The surface this binder covers is a patch of loops and neighbouring helices where aspartates lie among alanine, tyrosine, leucine and other uncharged residues. It belongs to the target, diadenosine tetraphosphate hydrolase from Sphingobacterium.

Target sequence: MTINFKNIDYLKFGNDVQKKAYRLLTDYQITTLLDAYDPIVVGTIPIQLDVGGSDIDIILCVDDFDALEEMLSLNFSKHAHFRLQRPADRVIICRFTIEEQLFEIYATDKATEIQSGYLHMLKEHEIIQLRGGEFAEQVRQLKRSGIKTEPAFCQLLGIEGDAYTELLKYNPADNTMNYE

We begin with a helical minibinder of 93 residues: MTREENIAALVAAVRRFRERELSPEERKRGIRQQRQVFAKFGLAPLGIEYGKIVSSPEYDEEAVEALLRKVADALGEERFARFAESLLAVLNQ

Each round edits the best design so far, which we call the parent. All structures and binding outcomes here are computed, and none has been measured.

## Round 1: R32L and R35D

In binder helix 2, Arg32 forms salt bridges with target Asp38 and Asp63 and rests against Asp38 and Cys61. Binder Arg35 pairs with target Asp35 and Asp38, hydrogen-bonds to the Asp35 backbone and touches Ala36. Is this binder improved by R32L with R35D?

It appears not; predicted binding worsens greatly, and the parent stays. The variant has no reliable placement on the target. Removing positive charges and adding a carboxylate probably suits these aspartates poorly, though we cannot divide the blame between the edits.

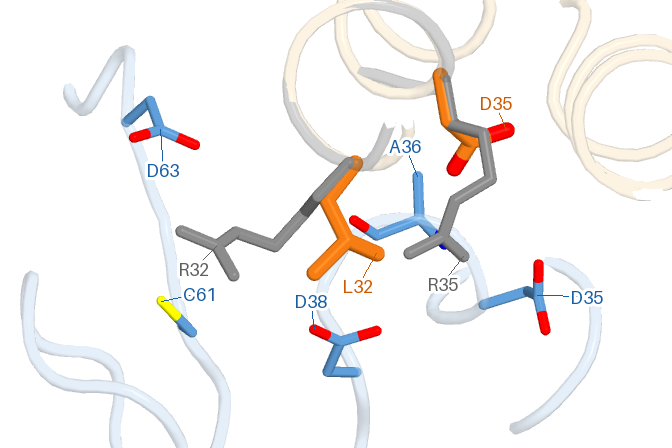
R32L and R35D are laid onto the parent's pose near target Asp35, Asp38 and Asp63, with old side chains gray, new ones orange and target residues blue. Only one of the repeated predictions is pictured each time, with dashes for its possible hydrogen bonds; the text counts only contacts that most of the models share.

## Round 2: Q36M

Gln36, also in binder helix 2, hydrogen-bonds to the backbone of target Ala36, Cys61 and Asp63, and lies against Ala36 and Tyr37. Does Q36M tend to improve or spoil binding?

It is predicted to spoil it badly, so we keep the parent. No convincing bound arrangement emerges. Methionine is similar in size but has no amide, which suggests that the hydrogen bonds matter more than filling the space.

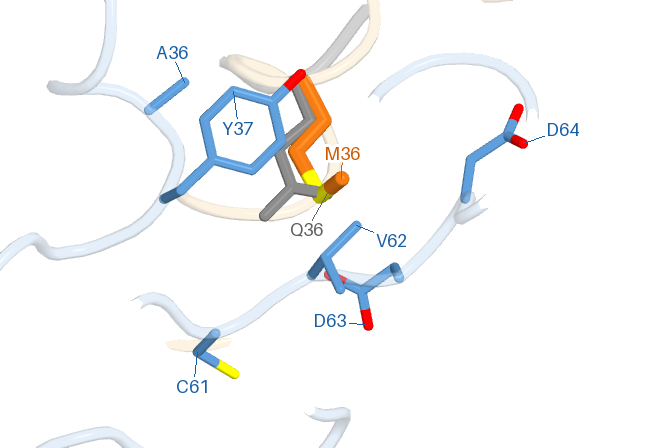
Q36M is shown on the parent's pose with target Ala36, Tyr37, Cys61 and Asp63.

## Round 3: R32H

Return to binder Arg32, which bridges target Asp38 and Asp63. With R32H alone, does the binder become less sticky?

Yes, far less sticky by prediction, and the edit is dropped. Where this variant sits is uncertain. Histidine is shorter and mostly neutral, so, like leucine, it probably lacks the reach and charge that these aspartates favor.

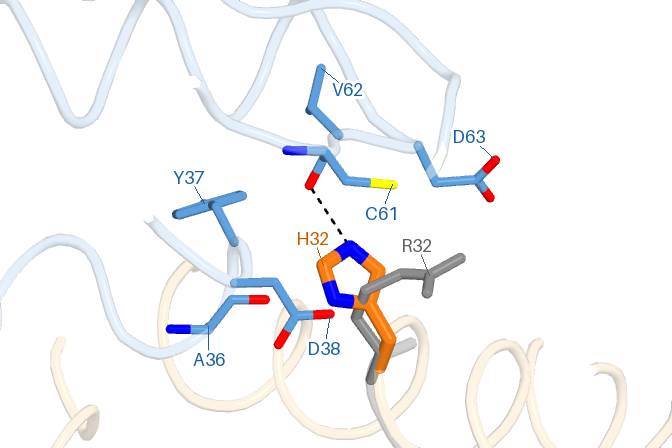
R32H appears beside target Asp38, Cys61 and Asp63.

## Round 4: Q36R and A74K

Binder Gln36 bonds to the target's loop backbone, while Ala74, in binder helix 4, has no lasting contact with the target. Would you expect Q36R with A74K to help the binder engage?

No, the pair is expected to hinder engagement severely, and the parent stands. No dependable complex is modelled. Arginine may be too long for glutamine's place, and its side chain cannot accept hydrogen bonds, but A74K could also contribute.

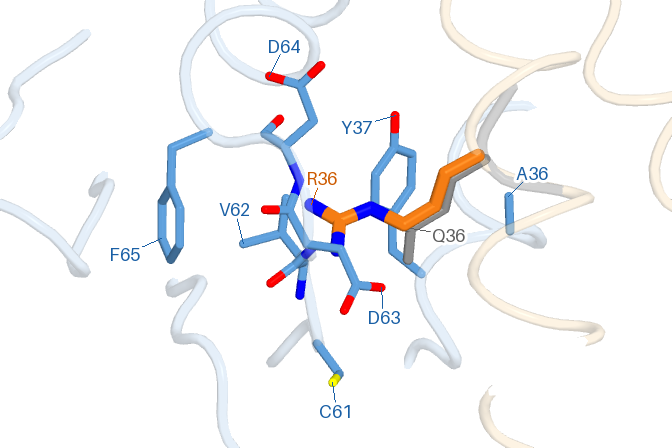
Q36R is overlaid on the parent's pose among target Ala36, Tyr37, Cys61 and Asp63.

## Round 5: R35E

Binder Arg35 pairs with target Asp35 and Asp38. Where would you sort R35E: stronger binder, weaker binder or no change?

A much weaker binder, the prediction says, so arginine stays. The variant cannot be placed with confidence. This edit alone is enough for a large loss, plausibly because attraction to the aspartates turns into repulsion.

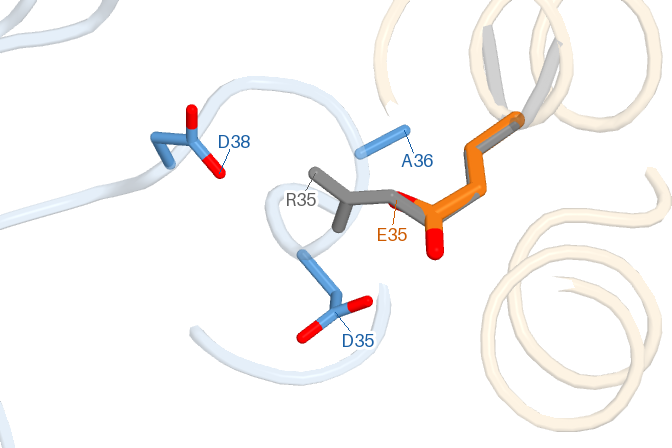
R35E is drawn on the parent's pose with target Asp35, Ala36 and Asp38.

## Round 6: Q36I and A39L

One helical turn beyond binder Gln36 and its backbone bonds, binder Ala39 sits against target Tyr37. Is the binder improved by Q36I with A39L?

It appears not; computed binding falls sharply, and neither edit is kept. There is no trustworthy pose to inspect. Isoleucine cannot supply the amide's hydrogen bonds, and leucine may crowd the tyrosine; either or both could be responsible.

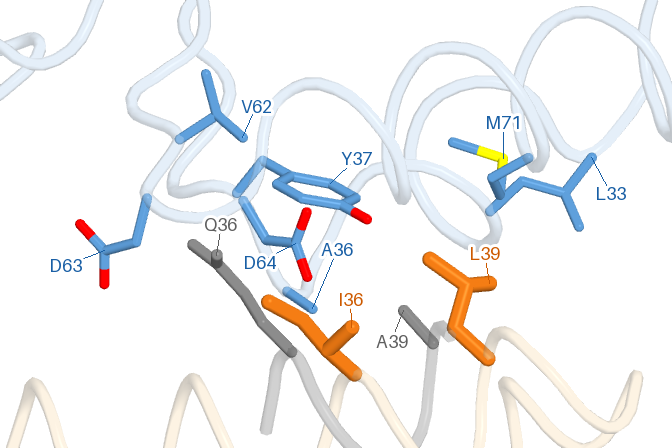
Q36I and A39L are shown with target Leu33, Ala36, Tyr37, Asp63 and Met71.

## Round 7: A39K

Now take binder Ala39 by itself, with its methyl group against target Tyr37. Can you tell whether A39K tends to improve or spoil binding?

It spoils predicted binding by a wide margin, and alanine remains. The modelled binder finds no clear position. Lysine probably brings too much bulk to a snug, largely nonpolar spot, as leucine may have, and its charge could add to the cost.

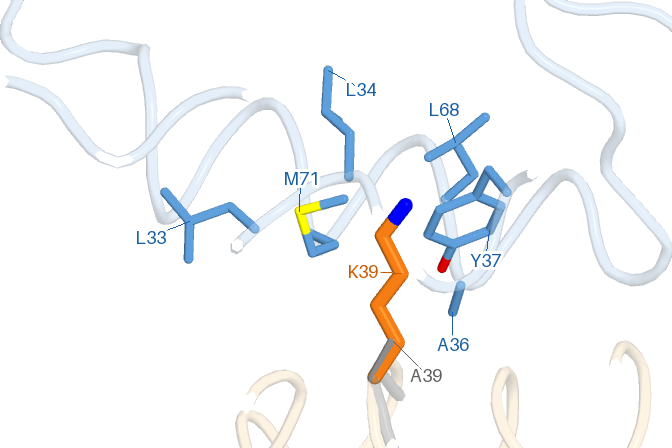
A39K is laid onto the parent's pose near target Leu33, Tyr37, Leu68 and Met71.

## Round 8: I48F

In binder helix 3, Ile48 leans on target Thr32 and Asp35. With I48F, does the binder become less sticky?

Yes, it is predicted to be less sticky, and we retain the parent. Phenylalanine still meets target Asp35 but loses Thr32. A flat ring may fit this surface less well than branched isoleucine does.

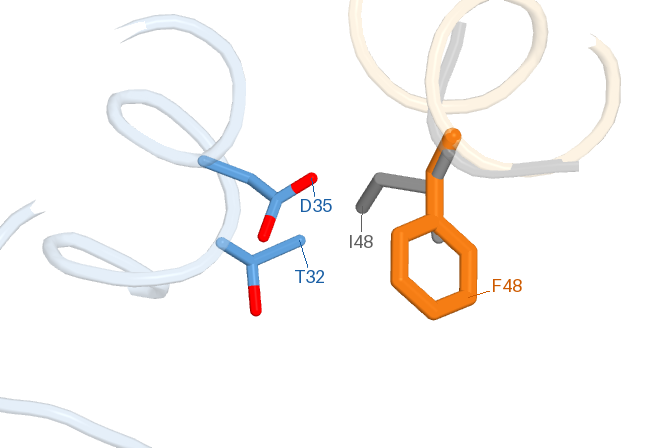
I48F is shown next to target Thr32 and Asp35.

## Round 9: K28Y

Lys28, in binder helix 2, forms a salt bridge with target Glu113 but also lies near the positive charge of target Lys6. Would you expect K28Y to help engagement?

Yes, it is predicted to help, and this variant becomes the parent. Tyrosine gives up the salt bridge, instead lying against target Asp38 and hydrogen-bonding to it. Elsewhere, binder Ala44 gains contact with target Leu33, while binder Arg32 loses its packing against target Asp38 and Cys61. The new hydrogen bond and relief from repulsion probably outweigh the losses.

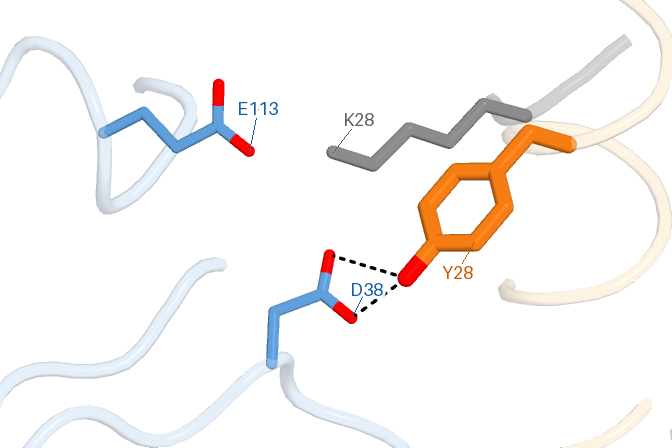
K28Y is shown with target Asp38 and Glu113.

## Round 10: P45L and G47A

In binder helix 3, Pro45 only grazes target Thr32, and binder Gly47 makes no consistent contact. Is the binder improved by P45L with G47A?

It appears so in the prediction, and both edits carry forward. Neither new side chain adds a contact, though binder Arg32 regains its packing against target Asp38 and Cys61 and loses its salt bridge to Asp63. These contacts do not clearly explain the gain. Replacing proline and glycine may steady the helix, but neither edit can be credited alone.

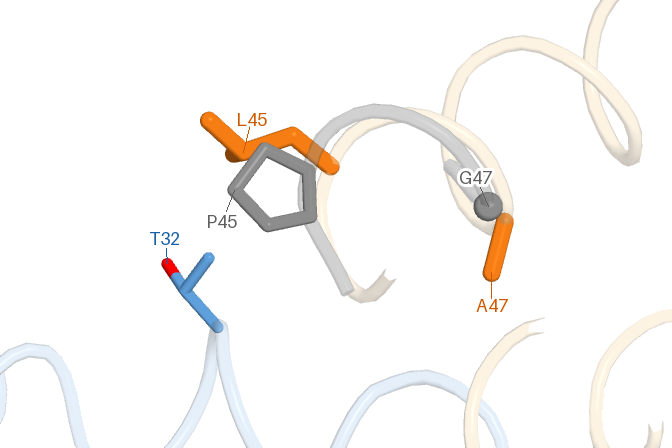
P45L and G47A are drawn with target Thr32.

## Round 11: K40G

In the current parent, Lys40 of helix 2 forms a salt bridge with target Asp64 and touches Ala67. Which bin takes K40G: stronger, weaker or no change?

Stronger, as computed, and we have a new parent. Glycine surrenders those contacts and merely brushes target Tyr37, so the contacts leave the gain unexplained. Perhaps accommodating the long lysine costs more than its salt bridge returns.

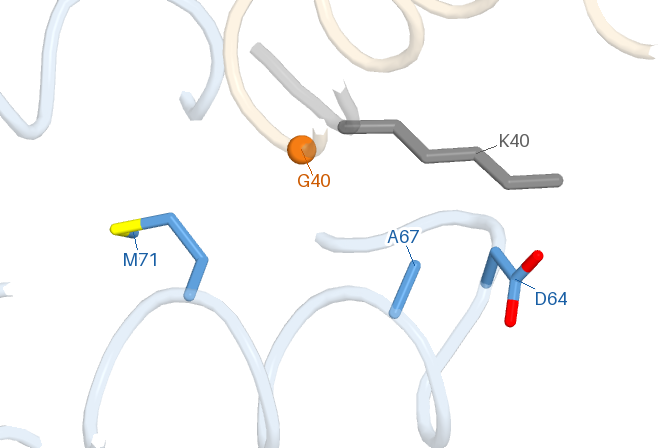
K40G appears with target Asp64, Ala67 and Met71.

## Round 12: Q36F

Binder Gln36 still bonds to the backbone of target Ala36, Cys61 and Asp63, beside the ring of Tyr37. Does Q36F tend to improve or spoil binding?

It spoils modelled binding severely, and the parent is unchanged. No credible docking results. As with methionine, nonpolar bulk seems unable to replace an amide that links the target's loops.

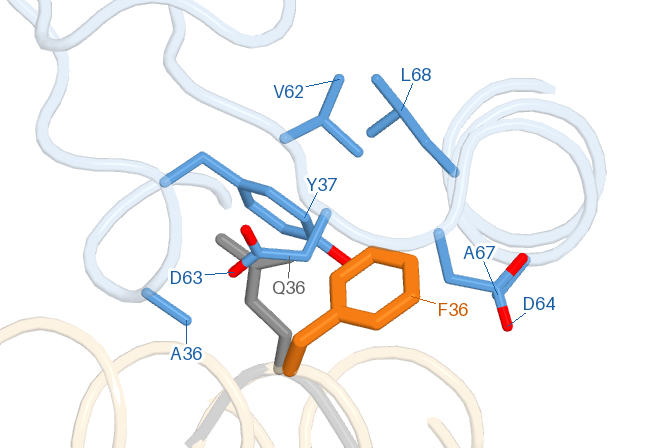
Q36F is placed on the parent's pose among target Ala36, Tyr37, Val62 and Asp63.

## Round 13: I48V

Binder Ile48 now rests only against target Asp35. With I48V, which is one carbon smaller, does the binder become less sticky?

Yes, less sticky in the prediction, so isoleucine stays. Valine touches the same residue, and no lost contact accounts for the decline. Since both a larger and a smaller side chain fare worse, we may infer a preference for isoleucine's size and shape.

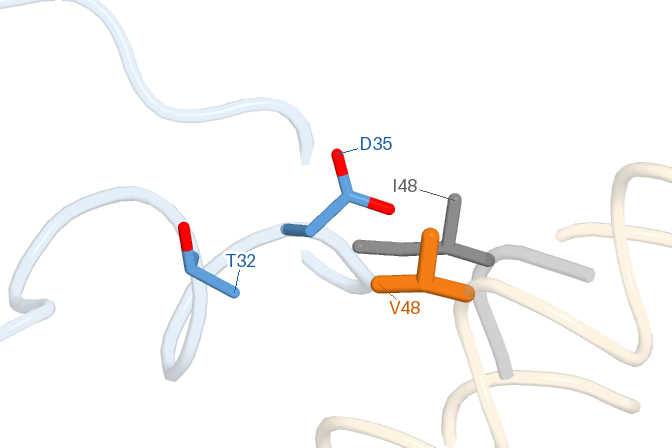
I48V is shown beside target Thr32 and Asp35.

## Round 14: L45F

Leu45, in binder helix 3, makes only glancing contact with target Thr32. Would you expect L45F to help the binder engage?

No, predicted engagement seems about the same, and leucine is retained. The ring settles against target Gln29 and Thr32, and binder Gln33 gains a hydrogen bond to target Asp63. These additions may be too peripheral to matter much.

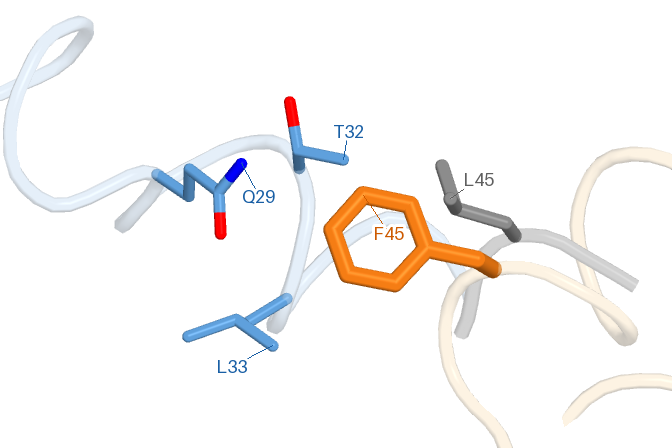
L45F is drawn with target Gln29, Thr32 and Leu33.

## Round 15: R35V and Q36N

Binder Arg35 holds target Asp35 and Asp38, while binder Gln36 reaches the loop backbone. Do R35V and Q36N together give a stronger binder, a weaker one or no change?

A far weaker one is predicted, and the parent stays. Its bound position is unresolved. Valine removes the charge, and asparagine's shorter amide may fall short of the backbone, but their effects cannot be separated.

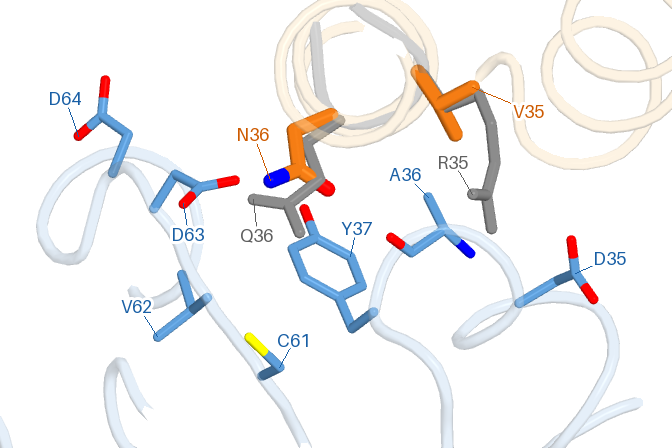
R35V and Q36N are overlaid on the parent's pose with target Asp35, Ala36, Cys61 and Asp63.

## What this target wants

The best design comes from round 11 and carries K28Y, K40G, P45L and G47A. It is predicted to bind far better than the start, with a confidently modelled interface.

Final sequence: MTREENIAALVAAVRRFRERELSPEERYRGIRQQRQVFAGFGLALLAIEYGKIVSSPEYDEEAVEALLRKVADALGEERFARFAESLLAVLNQ

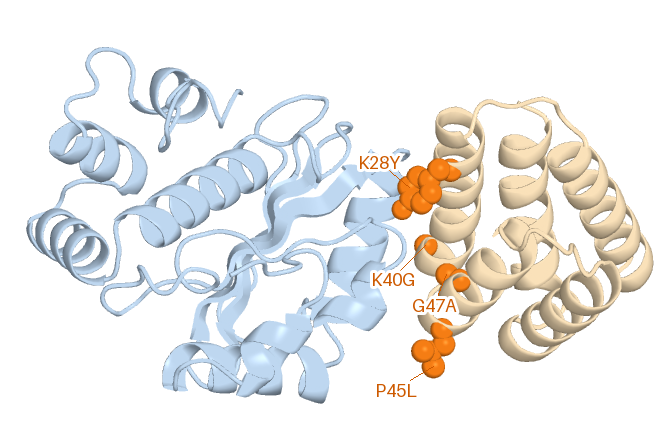
The whole final complex shows the target in pale blue and the binder in pale orange, with side chains that differ from the start as orange spheres.

The predictions favor an interface carried by binder helix 2. Arg32 and Arg35 offer long, positive side chains to the target's aspartates, binder Gln36 offers an amide to the loop backbone, and binder Tyr28 adds a ring and a hydrogen bond at target Asp38. Small residues are favored at binder positions 39 and 40, near target Tyr37.

In helix 3, binder Ala44 meets target Leu33, and binder Ile48 is the preferred fit against target Asp35. Binder Leu45 and Ala47 are favored as a pair, with no further predicted benefit from a ring at 45. On the binder, the predictions argue against neutral or acidic replacements for Arg32 and Arg35, any tested substitute for Gln36, a long charged side chain at 39, and either enlarging or trimming Ile48.